Engineer: The target is a putative neutral zinc metallopeptidase from Anaerococcus tetradius, possibly just one domain of it, and the binder is a 64-residue minibinder.

Target: MQLLQRWRSDFTLAYVLAHEVGHHVQNQLGIIKQTSELRKKLSVTDYNRVSVAKELQADYFAGLFAYYLKEKGYLEAGDIEEAMNVASTIGDDRIQEMARRNVYVDSFTHGSSEQIKEAFELGFKYHDINHSMKFFDDL

Starting design: RRLRRALKIAAIALKDVLQDIKRRLEEEEDDADDEDERERARRFRRALEEVIEDLERIIRALEQ

This is the structural model for those sequences.
């Protein structure tokens, strides 16, 4: 009971950790190496698209972890909605808006707020490896 | 202080989830009829084993 209350009250921290664990999974799968090798071959603009795909896959893994956390009783339905809201606050479009800059899609390195929310939702929905690779399909 | 405890609780919950996913992947690996499917499950299971080990190190560091 105490663990569940703390998890809910610190959900922003939990999301950040789940996202970073997603990057750790990517590292172990060789995805980090593959994407960093592309930096040598691609323009800044094209590499930014690879960076967005990599980050959205980490958000997918965060949603995948949220599914299993809910199944194990660590999360309630309202916590999933809050997670999607947190995910939407860290998009590149929001960061550029808060800095009073024009929004430039070609400079995105994490994805828009809507892209991040969608990636999380797909991870929660499918919670598998096969769908996690979709973010690289358009590259 | 309060941040460290919250992070520890989150790390423990995530480790529990990863162990559960790992067990399910072990079953998928054993039951796979397709070599591509088996290899995919094996790669993910091995990745999770490494992530679990790193989470254990993080949890121990947060206890100090």
């Amino acid at each position: 009971m105490q663990l569940l209350q703390r998890w809910r009250s610190d959900f922003t921290l939990a999301y950040v950790l789940a996202h970073e664990v997603g990057h750790h999974v990517q590292n172990q799968l060789g995805i980090i190496k593959q994407t960093s090798e592309l930096r040598k071959k691609l323009s800044v603009t094209d590499y930014n698209r690879v960076s967005v795909a990599k980050e959205l896959q980490a958000d997918y893994f965060a949603g995948l972890f949220a599914y299993y956390l809910k199944e194990k009783g660590y999360l309630e339905a309202g916590d999933i909605e809050e997670a999607m809201n947190v995910a939407s606050t860290i998009g590149d479009d929001r960061i550029q808006e808060m800095a009073r800059r024009n929004v430039y899609v070609d400079s995105f390195t994490h994805g828009s707020s809507e892209q991040i929310k969608e990636a999380f939702e797909l991870g929660f929905k499918y919670h598998d490896i096969n769908h996690s690779m979709k973010f690289f399909d358009d590259l | 202080r309060r941040l460290r405890r919250a992070l520890k609780i989150a790390a423990i919950a995530l480790k529990d989830v990863l162990q559960d996913i790992k067990r399910r992947l072990e079953e998928e690996e054993d039951d796979a009829d397709d070599e591509d499917e088996r290899e995919r499950a094996r790669r993910f299971r091995r990745a999770l084993e490494e992530v679990i080990e790193d989470l254990e190190r993080i949890i121990r560091a947060l206890e100090q």

How does it sit?

Analyst: Every structure and binding outcome here is a model's prediction, with nothing measured. The binder lays two helices against a largely helical, hydrophobic face. In the first, L7, A10, L14 and V17 run along the target's W7, L13, L17, F65 and Y68. In the second, F44, A47, E50 and V51 cover the target's H24, V25, Q28, L29 and I129.

Engineer: With that design as the parent, the best so far, what does I21K+D54Y do?

Analyst: Predicted affinity is essentially unchanged, so the parent stays. Lysine at 21, in the first helix, gives up the target's F65 but gains a hydrogen bond to its Y68. Tyrosine at 54, in the second, still touches the target's H24 but loses aspartate's hydrogen bond. Gains and losses may cancel.

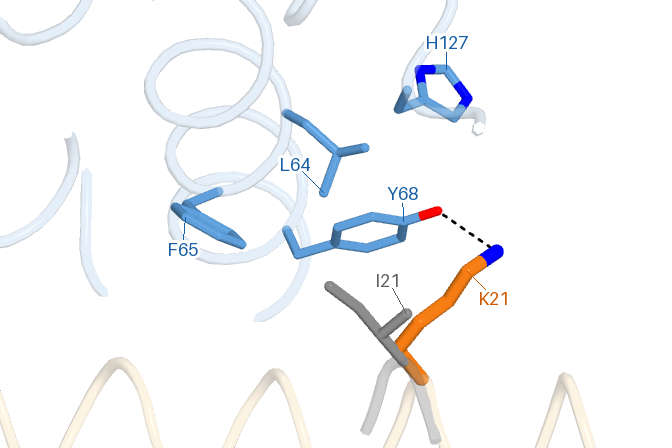
I21K, with the old side chain gray, the new one orange and the target's L64, F65, Y68 and H127 blue. Only one of the repeated predictions is pictured each time, with dashes for its possible hydrogen bonds; the text follows the consensus of the predictions, so the two can differ.

Engineer: And A6P+E50W?

Analyst: It is superior by the score and becomes the parent. Alanine 6 rested on the target's D10, whereas proline only grazes its D10 and L13. Tryptophan 50 meets the target's Q28, as glutamate did. A broad ring could cover that glutamine better, but either substitution might be responsible.

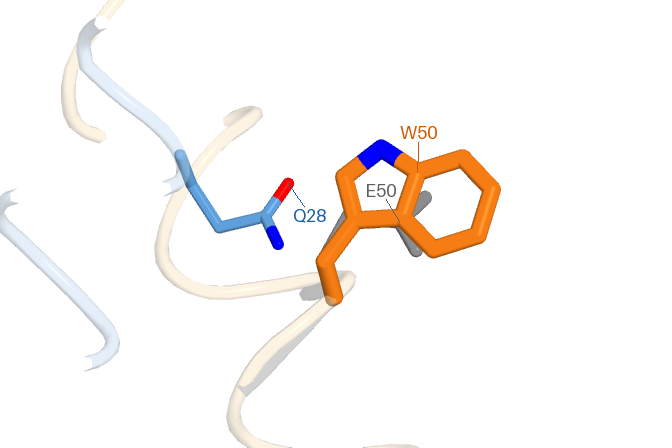
E50W beside the target's Q28.

Engineer: What about W50H?

Analyst: The score is about level, and tryptophan stays. Histidine also lies against the target's Q28, so a smaller ring seems to serve, even though the binder's D20 loses a salt bridge to the target's K72.

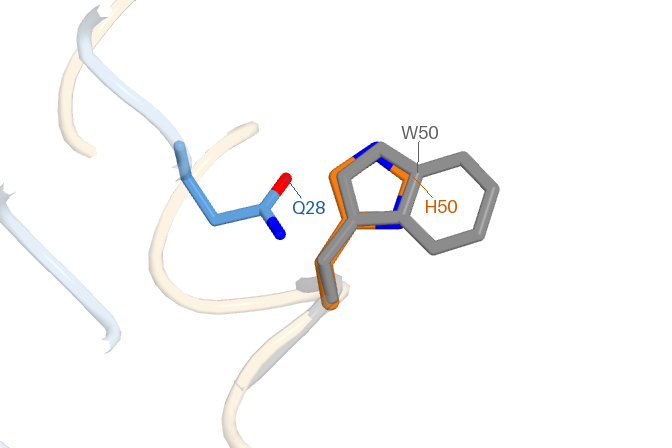
W50H with the target's Q28.

Engineer: How does A47W fare?

Analyst: Predicted affinity falls sharply. Alanine 47, in the second helix, nestles against the target's Q28 and L29. With tryptophan the model cannot place the binder reliably, which suggests there is no room for the ring.

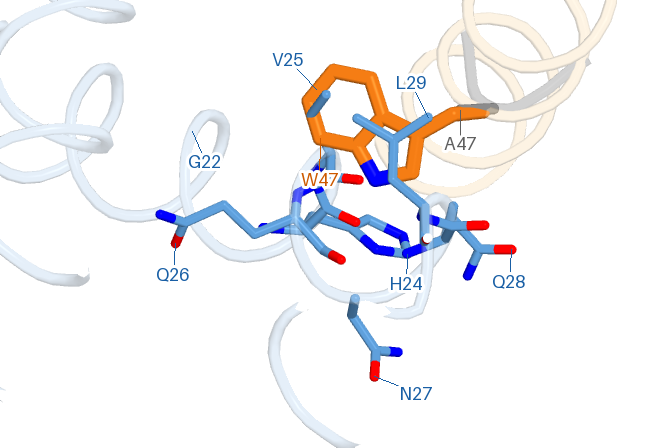
A47W laid onto the parent's pose, near the target's V25, Q28 and L29.

Engineer: What comes of V17M+D33S?

Analyst: This one is more likely to bind, by the model, and both substitutions carry forward. Valine touched the target's F65, Y68 and L69. The longer, flexible methionine trades L69 for L64 and adds a backbone hydrogen bond to Y68. The pose shifts, bringing the binder's I9 and A10 onto the target's W7, while binder D16 leaves target K72. Loop position 33 has no lasting target contact either way, so methionine is the likelier cause, though it isn't tested alone.

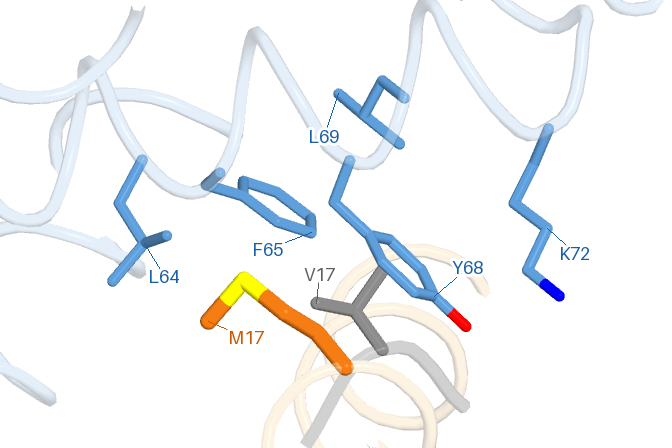
V17M among the target's L64, F65, Y68, L69 and K72.

Engineer: Take L14V+V51A.

Analyst: It is far inferior by the score, with no dependable binding pose. In the parent, the binder's L14 sits against the target's L17, A18 and F65, and its V51 against the target's H24 and V25. Shrinking both probably leaves a gap under each helix, though their shares can't be separated.

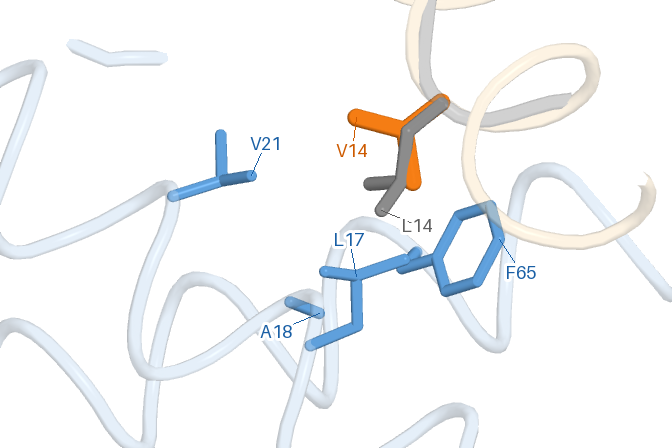
L14V overlaid on the parent's pose, with the target's L17, A18, V21 and F65.

Engineer: What does the model make of A47L?

Analyst: It finds this much less likely to bind, and its placement becomes uncertain. Leucine is smaller than tryptophan, yet apparently still too bulky for alanine's spot against the target's Q28 and L29.

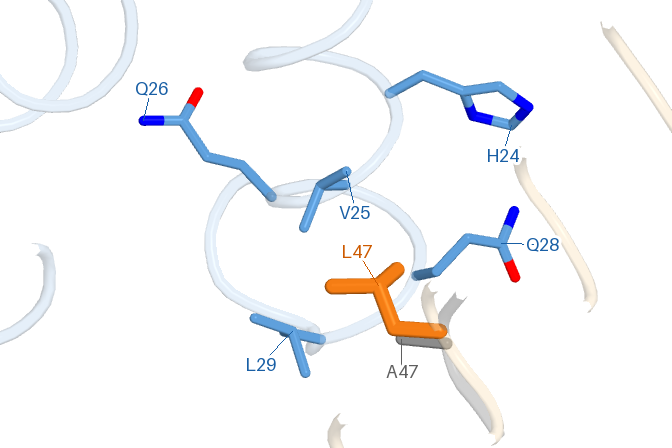
A47L superimposed on the parent's pose, beside the target's V25, Q28 and L29.

Engineer: And the step I9V+D54E?

Analyst: Predicted affinity falls. The binder's I9 reaches the target's L3 and W7, while valine, one carbon shorter, holds neither steadily. Glutamate 54 keeps aspartate's contact and hydrogen bond with the target's H24. The lost hydrophobic contact is therefore the more plausible cause.

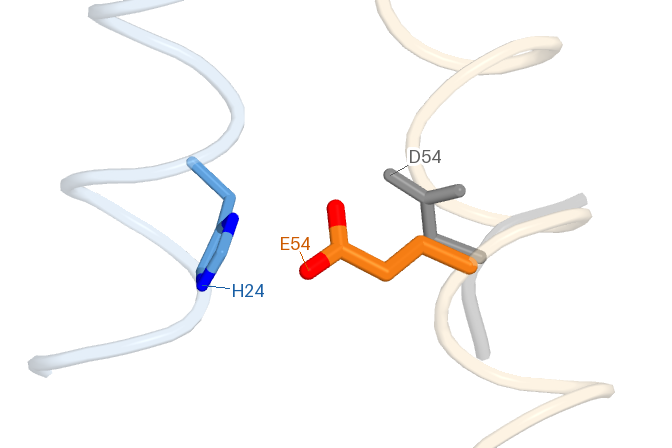
D54E next to the target's H24.

Engineer: How about D16E+A47S?

Analyst: By the score it is greatly inferior. Aspartate 16 only brushes the target's Y68, whereas glutamate leans on it and forms a hydrogen bond. Serine 47 keeps alanine's contacts and bonds to the backbone of the target's Q28. The binder's D20 loses its salt bridge, but that cost little with W50H, so the contacts don't explain the drop. Even a hydroxyl may crowd position 47.

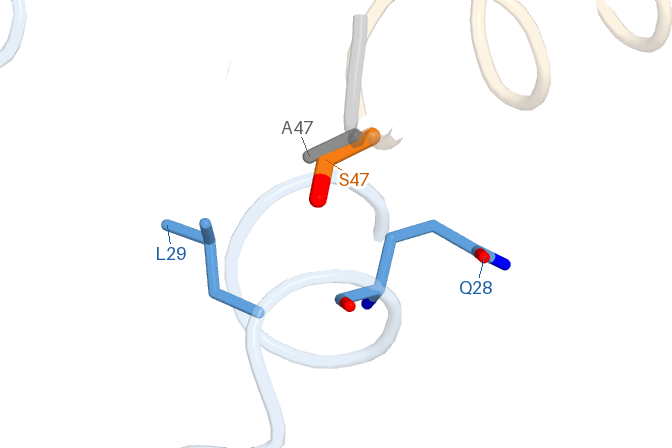
A47S against the target's Q28 and L29.

Engineer: What happens with W50L+V51I?

Analyst: Predicted affinity falls steeply, and no trustworthy pose emerges. Leucine removes the ring lying on the target's Q28, and isoleucine adds a carbon where valine meets the target's H24 and V25. Either could be to blame, though both steps that alter 51 go badly, hinting at a close fit.

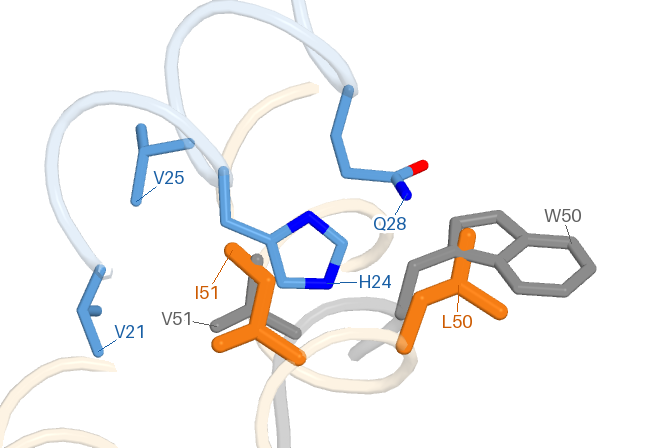
W50L and V51I with the target's V21, H24, V25 and Q28.

Engineer: Where does L7Y+L25I land?

Analyst: It is less likely to bind, by the model. In the first helix, tyrosine 7 touches the target's L13 and L17 as leucine did, and position 25 only skims the target's I129 either way. The binder's I9 loses the target's W7, so perhaps the larger ring nudges the helix.

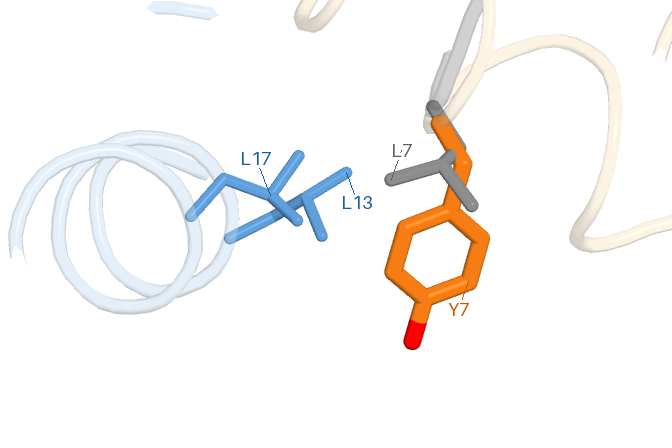
L7Y near the target's L13 and L17.

Engineer: And L7I+R40M?

Analyst: The pair is far inferior by the score, and the model can't settle on a placement. Isoleucine branches closer to the backbone than leucine, which may fit poorly against the target's L13 and L17. Methionine removes the charge from position 40, where arginine lay against the target's polar N130. Neither substitution is isolated.

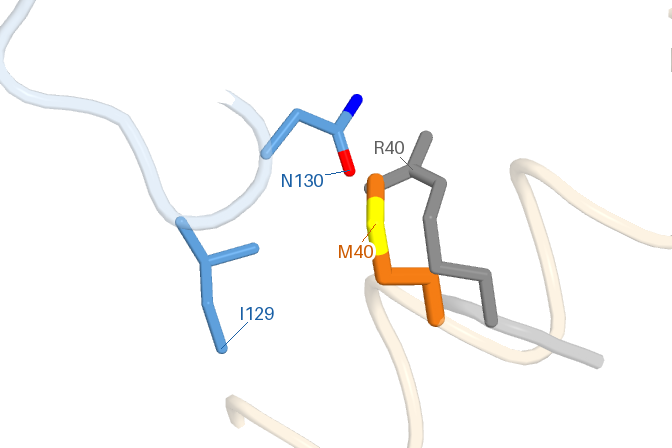
R40M beside the target's I129 and N130.

Engineer: What is the effect of D20F+F44L?

Analyst: There is a fall in predicted affinity. Phenylalanine 20 exchanges a salt bridge with the target's K72 for a glancing touch on its Y68. Leucine 44 keeps the target's L29 and I129 but misses N130, which the ring reached. The binder's I9 and I21 lose contacts too, suggesting a looser fit overall.

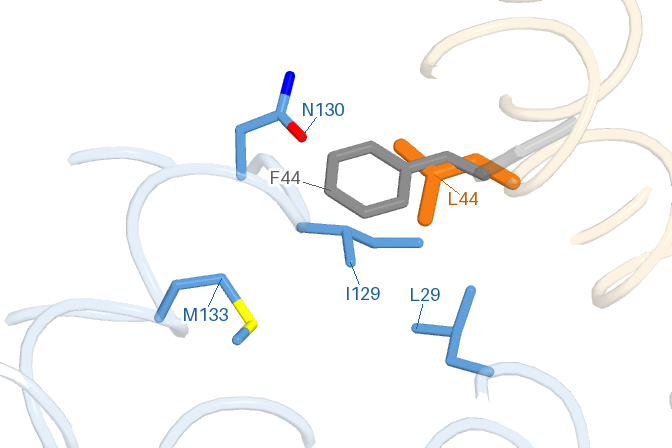
F44L among the target's L29, I129, N130 and M133.

Engineer: What about D16H+D20R?

Analyst: By the model, binding is far less likely, and the pose is unreliable. Two acidic side chains near the target's Y68 and K72 are gone. Arginine puts a positive charge where aspartate paired with that lysine, so repulsion is a reasonable guess, though histidine may contribute.

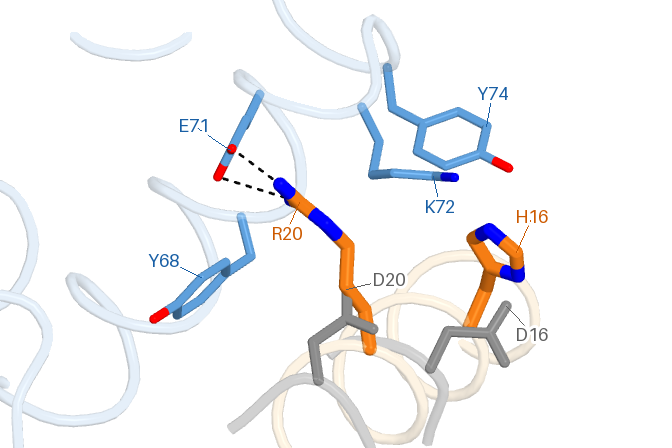
D16H and D20R with the target's Y68, E71, K72 and Y74.

Engineer: How does A10T do?

Analyst: Predicted affinity rises sharply, and this becomes the parent. Alanine 10, in the first helix, simply rested on the target's W7. Threonine forms a hydrogen bond to that tryptophan and also contacts the target's A14, L17 and F65. The gain belongs to this one substitution, probably because its hydroxyl finds a partner while its methyl fills hydrophobic space.

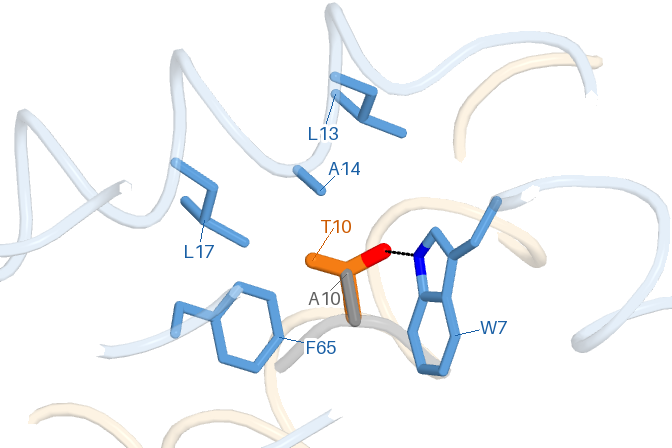
A10T surrounded by the target's W7, L13, A14, L17 and F65.

Engineer: And I9R+M17A?

Analyst: That is much inferior by the score. Arginine 9 keeps the target's L3 but loses its W7 and sits near the like charge of its R6. Alanine 17 touches only the target's L69, giving up methionine's L64, F65 and Y68. The binder's T10 and A13 also come off the target's F65.

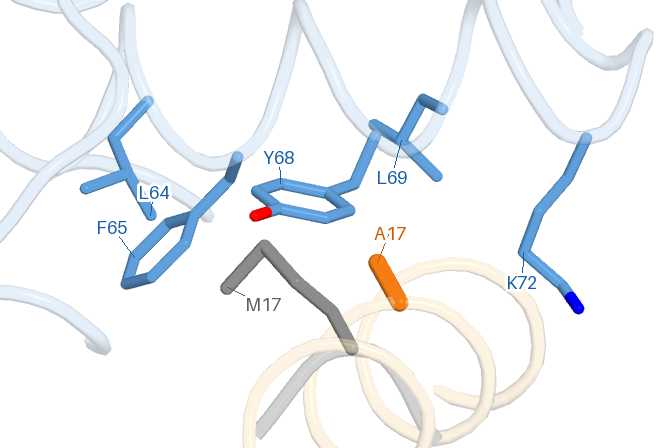
M17A with the target's L64, F65, Y68, L69 and K72.

Engineer: What does M17A+D20G give?

Analyst: A large fall in predicted affinity. Alanine 17 meets the target's Y68 and L69 but misses L64 and F65. Glycine 20 forfeits the salt bridge to the target's K72 and may loosen the helix. Again the binder's T10 and A13 leave the target's F65, and its I21 leaves the target's I129. Both M17A steps share these losses, suggesting that methionine helps seat the whole helix.

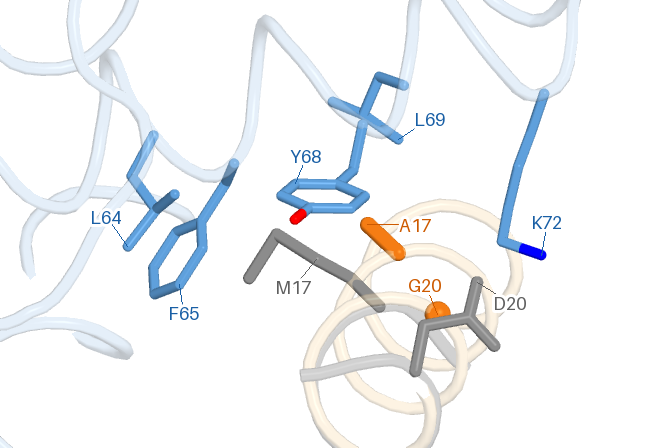
M17A and D20G near the target's L64, F65, Y68, L69 and K72.

Engineer: Which design is best overall?

Analyst: The one carrying A6P+A10T+V17M+D33S+E50W. It is far superior to the start by the score, and its interface is predicted with confidence.

Final design: RRLRRPLKITAIALKDMLQDIKRRLEEEEDDASDEDERERARRFRRALEWVIEDLERIIRALEQ

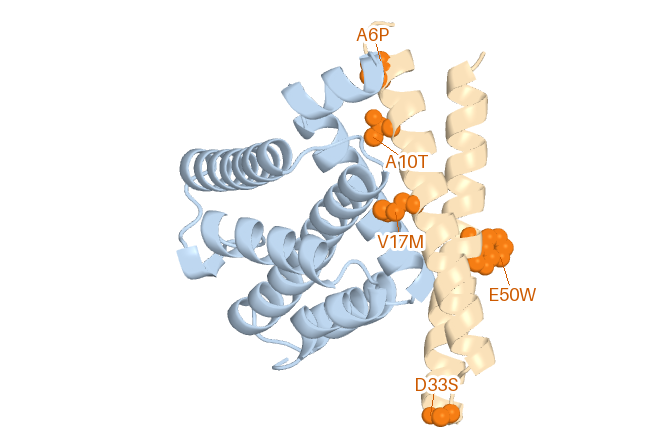
The final complex, with the target pale blue, the binder pale orange and side chains that differ from the start as orange spheres.

Engineer: So what does this target want from a binder?

Analyst: The predictions favor two helices with closely fitted, mostly hydrophobic side chains. On the first, the clearest preference is threonine at 10, hydrogen bonding to the target's W7. Paired substitutions also point to a long hydrophobic residue such as methionine at 17 for the target's L64, F65 and Y68, leucines at 7 and 14 for its L17, isoleucine at 9 for its L3 and W7, and aspartate at 20 facing its K72.

On the second helix, they favor alanine at 47 against the target's Q28 and L29, and tryptophan or histidine does about equally well at 50. Less certainly, they favor phenylalanine at 44 for the target's L29, I129 and N130, and valine at 51 for its H24 and V25.

They argue against bulk at 47 and, more tentatively, against shrinking the hydrophobic contacts or placing positive charges near the target's R6 and K72. An added hydrogen bond alone is no assurance of higher predicted affinity, and the one that accompanies the large gain here comes with broader hydrophobic contact.